Designing a nanobody against a Streptomyces helix-turn-helix protein

The target is a helix-turn-helix domain-containing protein from Streptomyces.

Target sequence: MSIRLRTDAFRELAQTHGHLTMQQQATAAGLGIGTISRLRSGEPAGQRAVAALLTVYGVEFDDLFQVTATVPAPRKPVAV

Starting nanobody, numbered sequentially along the chain: QVQLQESGGGLVQAGGSLRLSCAASERSALIRNVGWFRQGPGKEREFAAAIRVSNGRTYYADSVKGRFTISRDNDKNTVYLQMNSLKPDDTAVYYCAASLIFGSSDPSNPGNYAYWGQGTQVTVSS

Modelled complex:
């Protein structure tokens, strides 16, 4: 199980707050720009990043984050 | 600005079924819940059902549990209310509403909803 950012919700929230660049987003949350970049690319969120973004935007966990299950079993090989 | 349009209302005999639709004019990731409220003749507007867009969690008033089912088609940006085993007491104008991810999360409180449809009449005859 991992926590991942809902990237479309984050984009709209950031736009509403005038956080239009990754640097503005990072500054607002007190996070590194690399952390914002990894979150927006779908990498797992750590506890500190979750807390920071929920605090900045004043929303509930399920509004901005999702819990993802184990990756599905591999699909059969591509046919030739 | 999200606009909501209800459809599917009409006249049905007791015991019958209807399916209401609520189409949103645009997709917004800032919507928390889509809900259905109803107002019968001489009654106050009351909560019927809601669905949380982010995770599909559903909420029902006690008066409709087991008879109504709310669902969402993410691809069509549309919420449905399947109403089975309809009773004359279900006669009302049904309103679709959408709440934002700002503020209180109580899905049954109409004050938490920022967008409202114009309503669709459901009439259940004996």
């Amino acid at each position: 199980m991992s926590i991942r950012l809902r990237t479309d919700a984050f984009r709209e929230l950031a736009q509403t707050h005038g956080h239009l660049t990754m640097q503005q987003q990072a500054t607002a949350a007190g996070l590194g720009i690399g952390t914002i970049s990894r979150l927006r690319s779908g990498e797992p969120a750590g506890q500190r990043a979750v807390a920071a973004l929920l605090t900045v935007y004043g929303v509930e966990f399920d509004d901005l984050f999702q819990v993802t299950a184990t990756v599905p079993a591999p699909r059969k090989p591509v046919a030739v | 600005q999200v606009q909501l349009q209800e459809s599917g209302g009409g006249l049905v005999q007791a015991g019958g079924s209807l399916r209401l639709s609520c189409a949103a004019s645009e997709r917004s990731a800032l919507i928390r819940n889509v809900g259905w409220f109803r107002q019968g003749p001489g009654k106050e507007r009351e909560f019927a059902a809601a669905i949380r867009v982010s995770n599909g969690r559903t909420y029902y008033a006690d008066s409709v549990k087991g008879r109504f089912t709310i669902s969402r088609d993410n691809d069509k940006n549309t919420v449905y209310l399947q109403m089975n085993s309809l009773k004359p007491d279900d006669t009302a104008v049904y309103y679709c509403a959408a709440s934002l991810i700002f503020g209180s999360s109580d899905p049954s409180n109409p004050g938490n909803y920022a967008y409202w449809g114009q309503g669709t009449q459901v009439t259940v005859s004996s």

All structures and binding effects described here are computed predictions, and none is an experimental measurement.

1. How does the starting nanobody respond to p.Ala29Asp, p.Leu30Asn and p.Arg32Tyr in CDR1, with p.Ser54Asp in CDR2? The candidate ranks far lower, so the start remains the incumbent, the best design so far. Originally, Ala29 rests against target Asp8 and Ala9, Leu30 against target Glu12 and Leu13, and Arg32 forms a salt bridge with target Asp63. Ser54 makes a backbone hydrogen bond to target Arg6. The candidate cannot be placed reliably, but adding negative charge beside an acidic surface plausibly hurts.

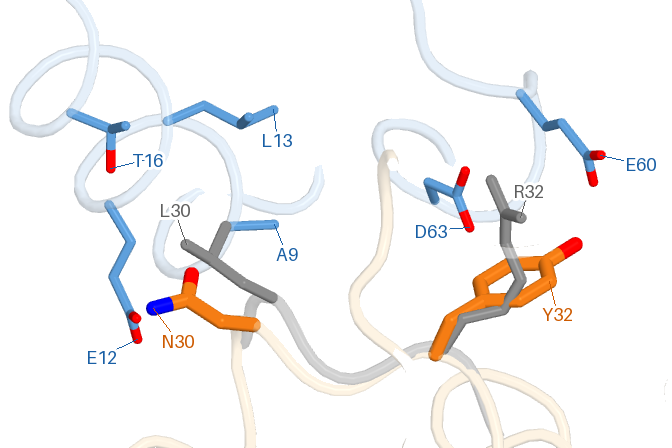
The p.Leu30Asn and p.Arg32Tyr replacements are overlaid on the earlier pose near target Glu12, Leu13, Glu60 and Asp63, with old side chains gray, new ones orange and target residues blue. Each close-up shows one of several predicted models, with close polar atoms joined by dashes; the text goes by what most predictions agree on, which may be fewer bonds.

2. What does p.Arg52Lys do in CDR2? Computed binding goes down, and the incumbent stays. Arg52 forms salt bridges with target Glu60 and Asp63, whereas the lysine's position is uncertain. Positive charge alone seems insufficient, perhaps because lysine lacks arginine's broad, flat hydrogen-bonding group.

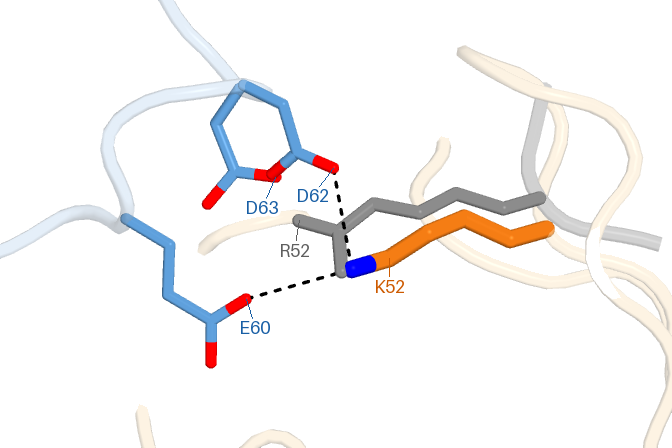
The p.Arg52Lys replacement is shown with target Glu60, Asp62 and Asp63.

3. What about p.Arg52Tyr at the same position? It is expected to enhance affinity, and this candidate becomes the incumbent. The salt bridges disappear, but Tyr52 lies against target Asp62 and hydrogen-bonds to Asp63. A ring offering both surface contact and a hydroxyl may suit this spot better than a flexible, charged chain.

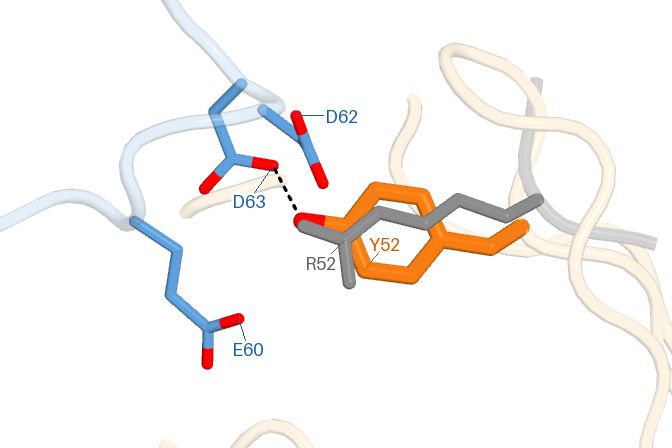
The p.Arg52Tyr replacement appears beside target Glu60, Asp62 and Asp63.

4. What follows from p.Tyr52Arg together with p.Ser99Arg, p.Phe102Thr and p.Pro110Ala in CDR3? Computed binding falls sharply, and Tyr52 is retained. The candidate has no dependable pose. It gives up the tyrosine and the ring of Phe102, which touches target Leu13. Binder Ser99 and Pro110 make no lasting target contact, though replacing them could reshape the loop.

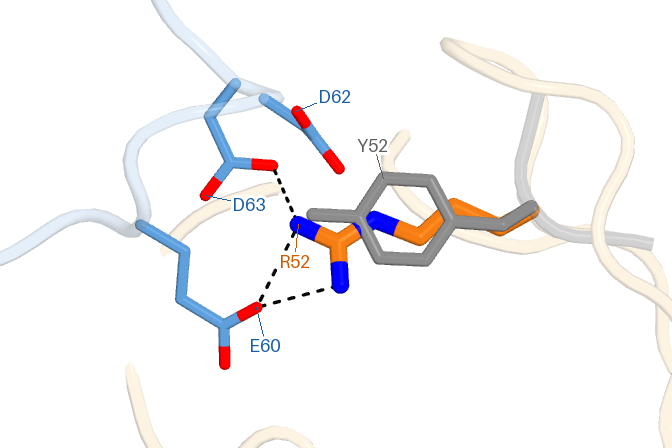
The p.Tyr52Arg replacement is drawn with target Glu60, Asp62 and Asp63.

5. How do p.Ser28Tyr and p.Leu30Gly in CDR1 fare with p.Tyr52Arg and p.Asn55Tyr in CDR2? They rank far lower and are dropped. In the incumbent, Ser28 hydrogen-bonds to target Glu12 and Asn55 to target Asp62. Both small polar residues become bulky rings, while binder Leu30 and Tyr52 are also lost. With the pose unresolved, no single replacement can be blamed.

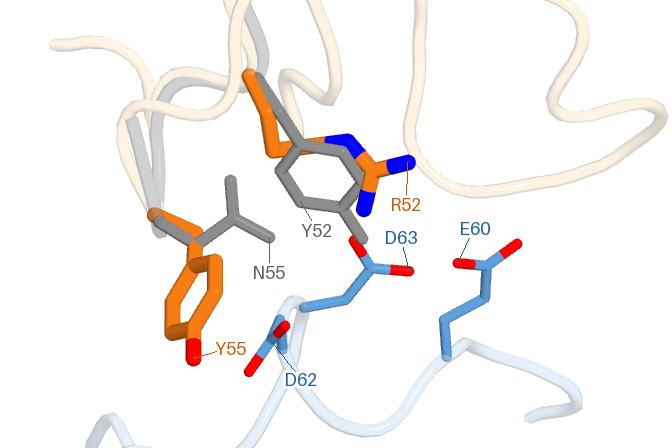
The p.Tyr52Arg and p.Asn55Tyr replacements are overlaid on the earlier pose near target Glu60, Asp62 and Asp63.

6. Does p.Asn109Val in CDR3 make a difference? The ranking is essentially unchanged, and the incumbent stands. Neither asparagine nor valine consistently touches the target, which probably explains the tolerance.

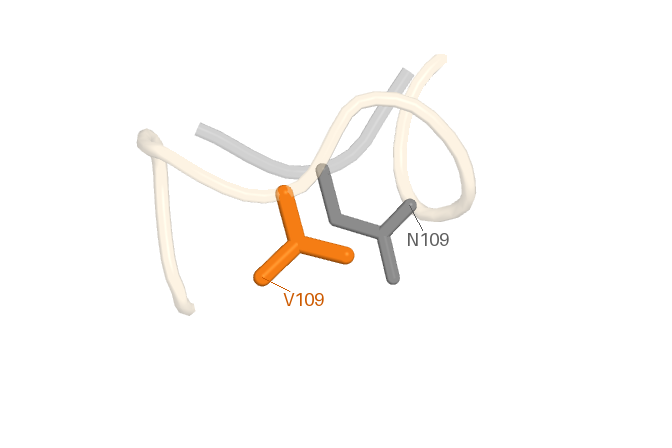
The p.Asn109Val replacement is shown with no target residue near enough to draw.

7. What is the effect of p.Leu30Tyr alone? It is expected to reduce affinity greatly, so Leu30 stays. The leucine nestles against Glu12 and Leu13 on a target helix, whereas the tyrosine candidate finds no convincing placement. A larger, rigid ring with a polar tip may fit this patch poorly.

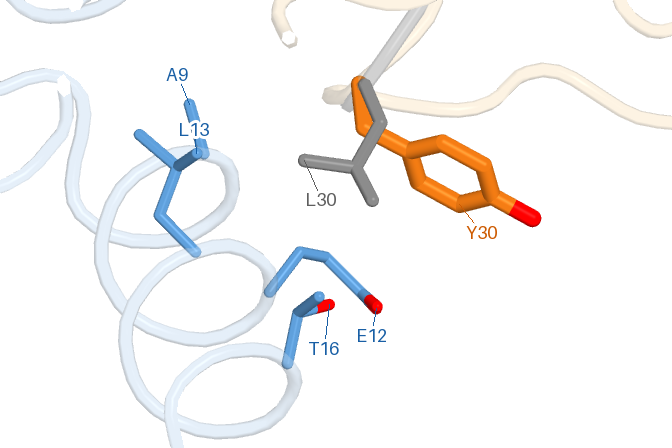
The p.Leu30Tyr replacement is shown with target Ala9, Glu12, Leu13 and Thr16.

8. And p.Arg32Phe alone? This candidate ranks far lower and is set aside. Phenylalanine cannot reproduce the salt bridge from binder Arg32 to target Asp63, and the binding arrangement becomes uncertain. That charge pair is probably an important anchor.

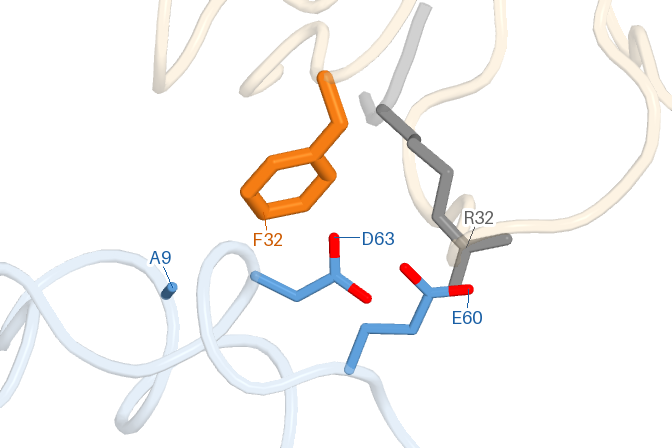
The p.Arg32Phe replacement is overlaid on the earlier pose near target Ala9, Glu60 and Asp63.

9. Where do p.Ser28Asp, p.Leu30Met, p.Arg32Ile and p.Ser54Asn lead? Computed binding goes down steeply, leaving the incumbent in place. No trustworthy pose emerges. Binder Asp28 would face the like charge of target Glu12, and binder Ile32 cannot pair with target Asp63. Either could contribute, and the effects of the other replacements cannot be separated.

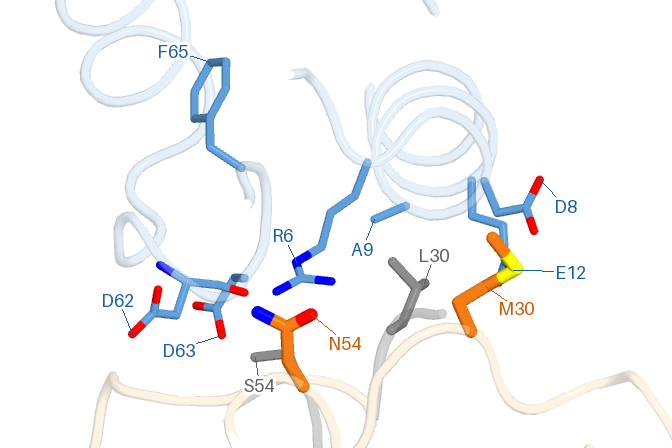
The p.Leu30Met and p.Ser54Asn replacements are overlaid on the earlier pose near target Arg6, Glu12, Asp62 and Asp63.

10. How does p.Asn55His in CDR2 compare? It ranks far lower, and Asn55 is kept. Histidine still touches target Asp62 but loses asparagine's hydrogen bond to it. The compact amide seems to supply a geometry that the ring cannot.

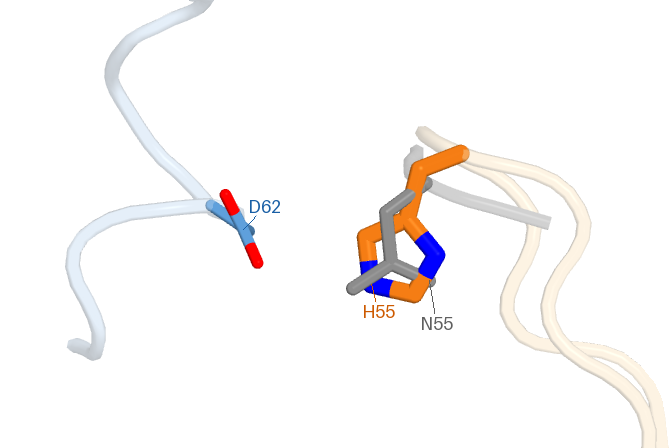
The p.Asn55His replacement appears beside target Asp62.

11. What happens with p.Ala29Val, p.Arg32Lys, p.Asn55Asp and p.Ile101Leu, spread over all three CDRs? The set is expected to reduce affinity substantially and is not adopted. Its pose is unreliable. Binder Asp55 would put a negative charge where a hydrogen bond is donated to target Asp62. Valine may crowd the site of binder Ala29, whose backbone bonds to target Glu12, and leucine changes the shape that binder Ile101 presents to target Leu13, Val59 and Asp63.

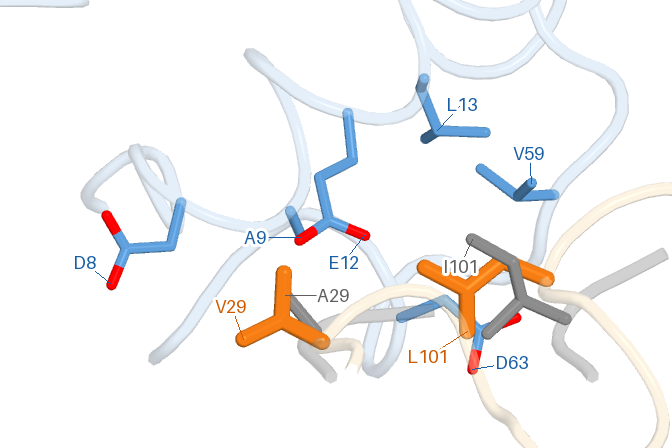
The p.Ala29Val and p.Ile101Leu replacements are drawn with target Asp8, Ala9, Leu13, Val59 and Asp63.

12. What comes of p.Ser54Thr in CDR2? Computed binding holds about level, so Ser54 stays. Like serine, threonine leans on target Arg6 and hydrogen-bonds to the backbone of target Asp62. The backbone hydrogen bond to Arg6 disappears, while binder Phe102 gains contact with target Thr16. These changes may offset each other.

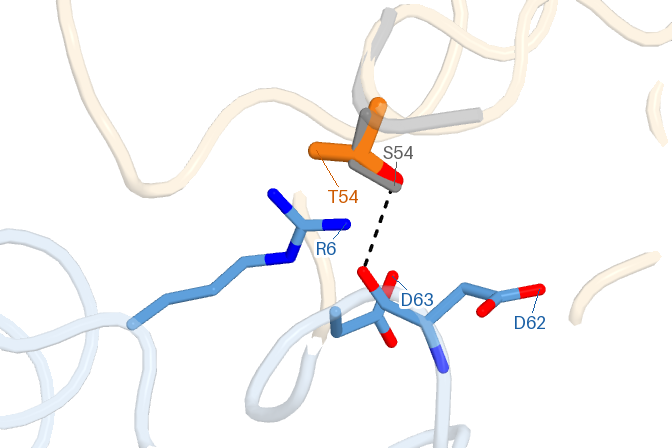
The p.Ser54Thr replacement is shown with target Arg6, Asp62 and Asp63.

13. How does the combination of p.Ala29Lys, p.Leu30Tyr, p.Arg32Tyr and p.Ser54Arg perform? It ranks far below the incumbent and is discarded. The candidate lacks a credible pose. Tyrosine at binder position 30 is already unfavorable alone, the Arg32 salt bridge is removed, and binder Arg54 would sit beside the like charge of target Arg6.

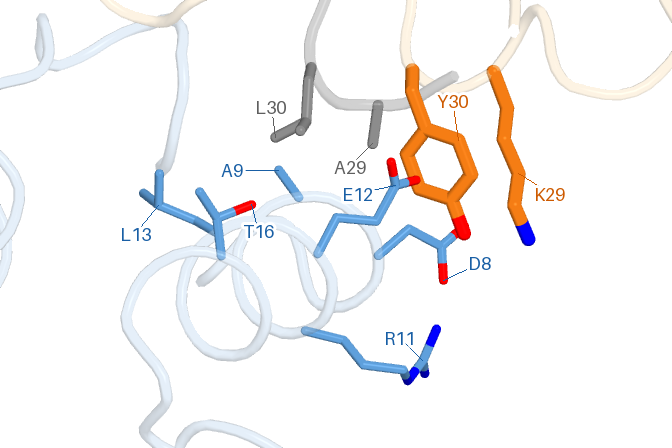
The p.Leu30Tyr and p.Ala29Lys replacements are overlaid on the earlier pose near target Asp8, Ala9, Glu12 and Leu13.

14. What do p.Ala29Leu, p.Leu30Phe, p.Arg57Lys and p.Ser105Val do together? Computed binding goes far down, and none is carried forward. Binder Arg57 has no persistent target contact, and Ser105 only grazes target Glu60. Extra bulk at binder positions 29 and 30, against the target helix, is therefore the likelier cause, although the pose is too uncertain to confirm it.

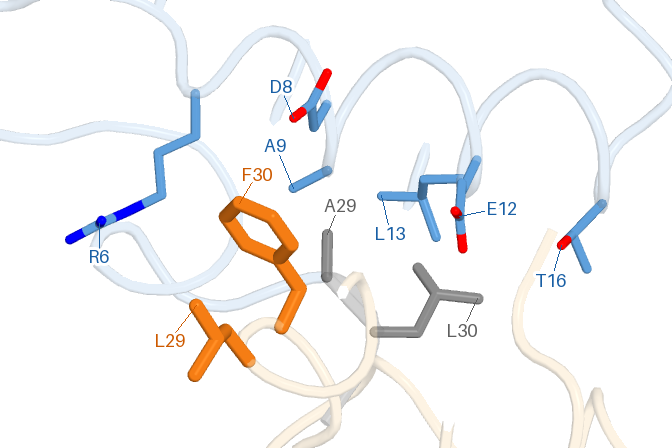
The p.Leu30Phe and p.Ala29Leu replacements are drawn with target Asp8, Ala9, Glu12 and Leu13.

15. What is the result of p.Leu30Asn, p.Arg32Lys, p.Tyr52Asn and p.Ser105Thr? A large reduction in affinity is expected, and the incumbent holds. The candidate settles into no clear pose. The asparagines remove hydrophobic surface facing target Leu13 and the ring lying against target Asp62. Binder Lys32 keeps its charge, but whether lysine could serve there alone remains untested.

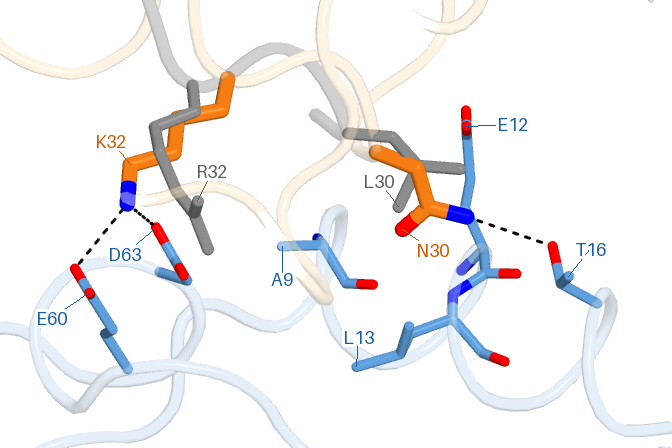
The p.Leu30Asn and p.Arg32Lys replacements are shown with target Glu12, Leu13, Glu60 and Asp63.

16. How does p.Ile101Met in CDR3 fare? It ranks higher and joins Tyr52 in the new incumbent. Isoleucine touches target Leu13, Val59 and Asp63, while methionine here keeps only the Asp63 contact. Its flexible, unbranched chain may fit more comfortably, but the contacts do not explain the gain.

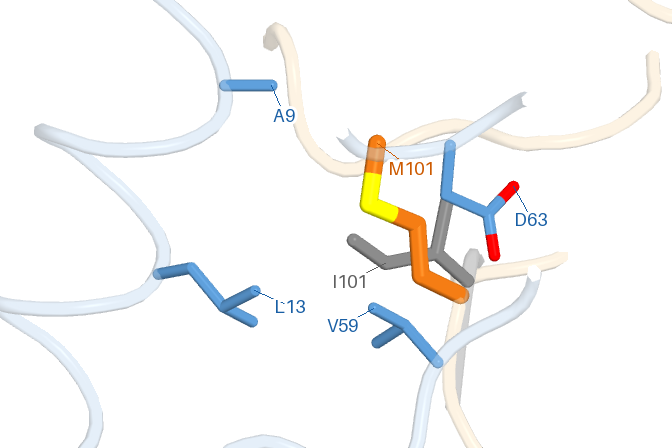
The p.Ile101Met replacement appears with target Ala9, Leu13, Val59 and Asp63.

17. What do p.Arg27Glu and p.Ser28Thr in CDR1 do alongside p.Ser54Asn and p.Phe102Thr? Computed binding goes up, and all four enter the incumbent. Binder position 27 still makes no regular target contact. Thr28 preserves the hydrogen bond to target Glu12, Asn54 preserves serine's interactions with target Arg6 and Asp62, and Thr102 merely brushes target Leu13. Elsewhere, binder Tyr52 gains a hydrogen bond to the backbone of target Asp63, while binder Ala29 loses some packing against target Glu12. The added bond may help, but no individual replacement can be credited.

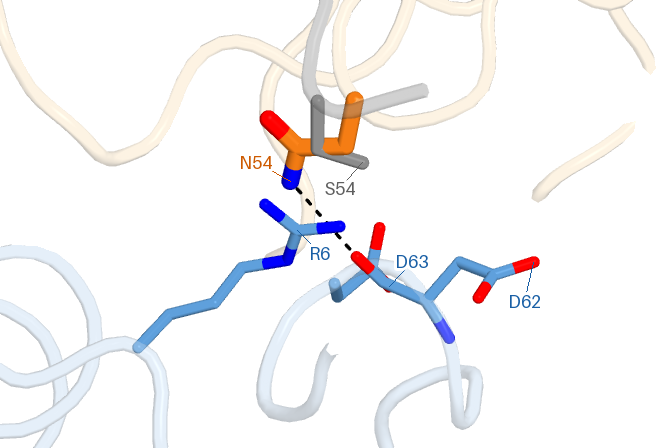
The p.Ser54Asn replacement is drawn with target Arg6, Asp62 and Asp63.

18. What does p.Thr102Tyr change in CDR3? The candidate ranks lower, so Thr102 stays. Tyrosine loses threonine's light contact with target Leu13, and neighboring binder Met101 loses a contact that it makes with target Val59 in the incumbent. The ring may shift the loop without gaining a hold of its own.

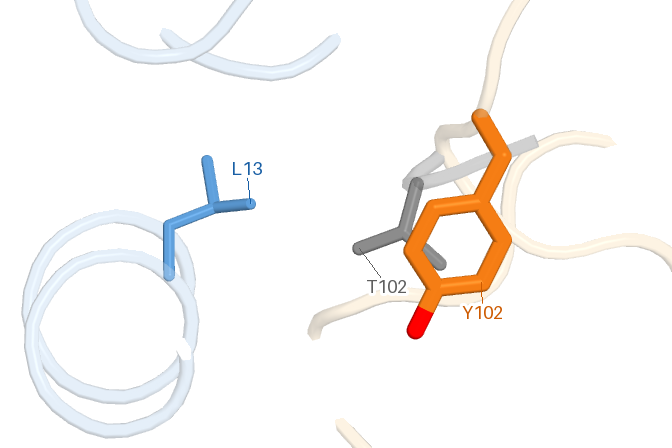
The p.Thr102Tyr replacement is shown with target Leu13.

The best design overall is candidate 17, carrying p.Arg27Glu, p.Ser28Thr, p.Arg52Tyr, p.Ser54Asn, p.Ile101Met and p.Phe102Thr. It ranks far higher than the start, and its interface is predicted with confidence.

Final sequence: QVQLQESGGGLVQAGGSLRLSCAASEETALIRNVGWFRQGPGKEREFAAAIYVNNGRTYYADSVKGRFTISRDNDKNTVYLQMNSLKPDDTAVYYCAASLMTGSSDPSNPGNYAYWGQGTQVTVSS

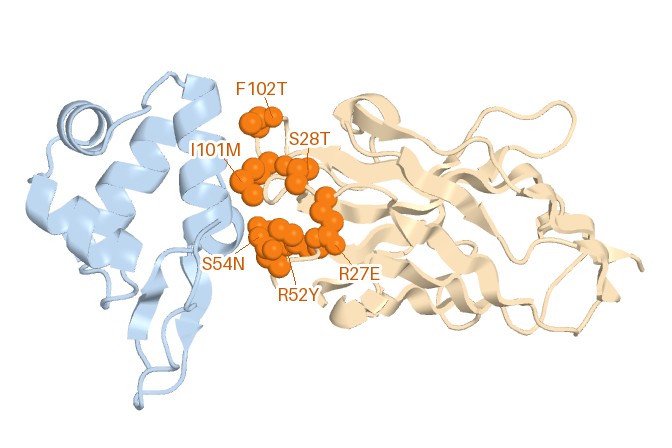
The final complex shows the target in pale blue and the binder in pale orange, with side chains that differ from the start as orange spheres.

The predictions favor a binder that meets this acidic surface with well-placed hydrogen bonds and close packing. In CDR1, that means a small hydroxyl residue at 28 for target Glu12, alanine at 29 against target Asp8 and Ala9, leucine at 30 against target Glu12 and Leu13, and arginine at 32 for target Glu60 and Asp63. In CDR2, they favor tyrosine at 52 for target Asp62 and Asp63, a small polar residue at 54 by target Arg6, and asparagine at 55 for target Asp62. In CDR3, methionine at 101 is preferred against target Val59 and Asp63.

Single replacements argue against tyrosine at binder positions 30 and 102, phenylalanine at 32, lysine at 52 and histidine at 55. Combined replacements suggest, less firmly, avoiding bulk at 29 and acidic side chains directly facing the target's carboxylates.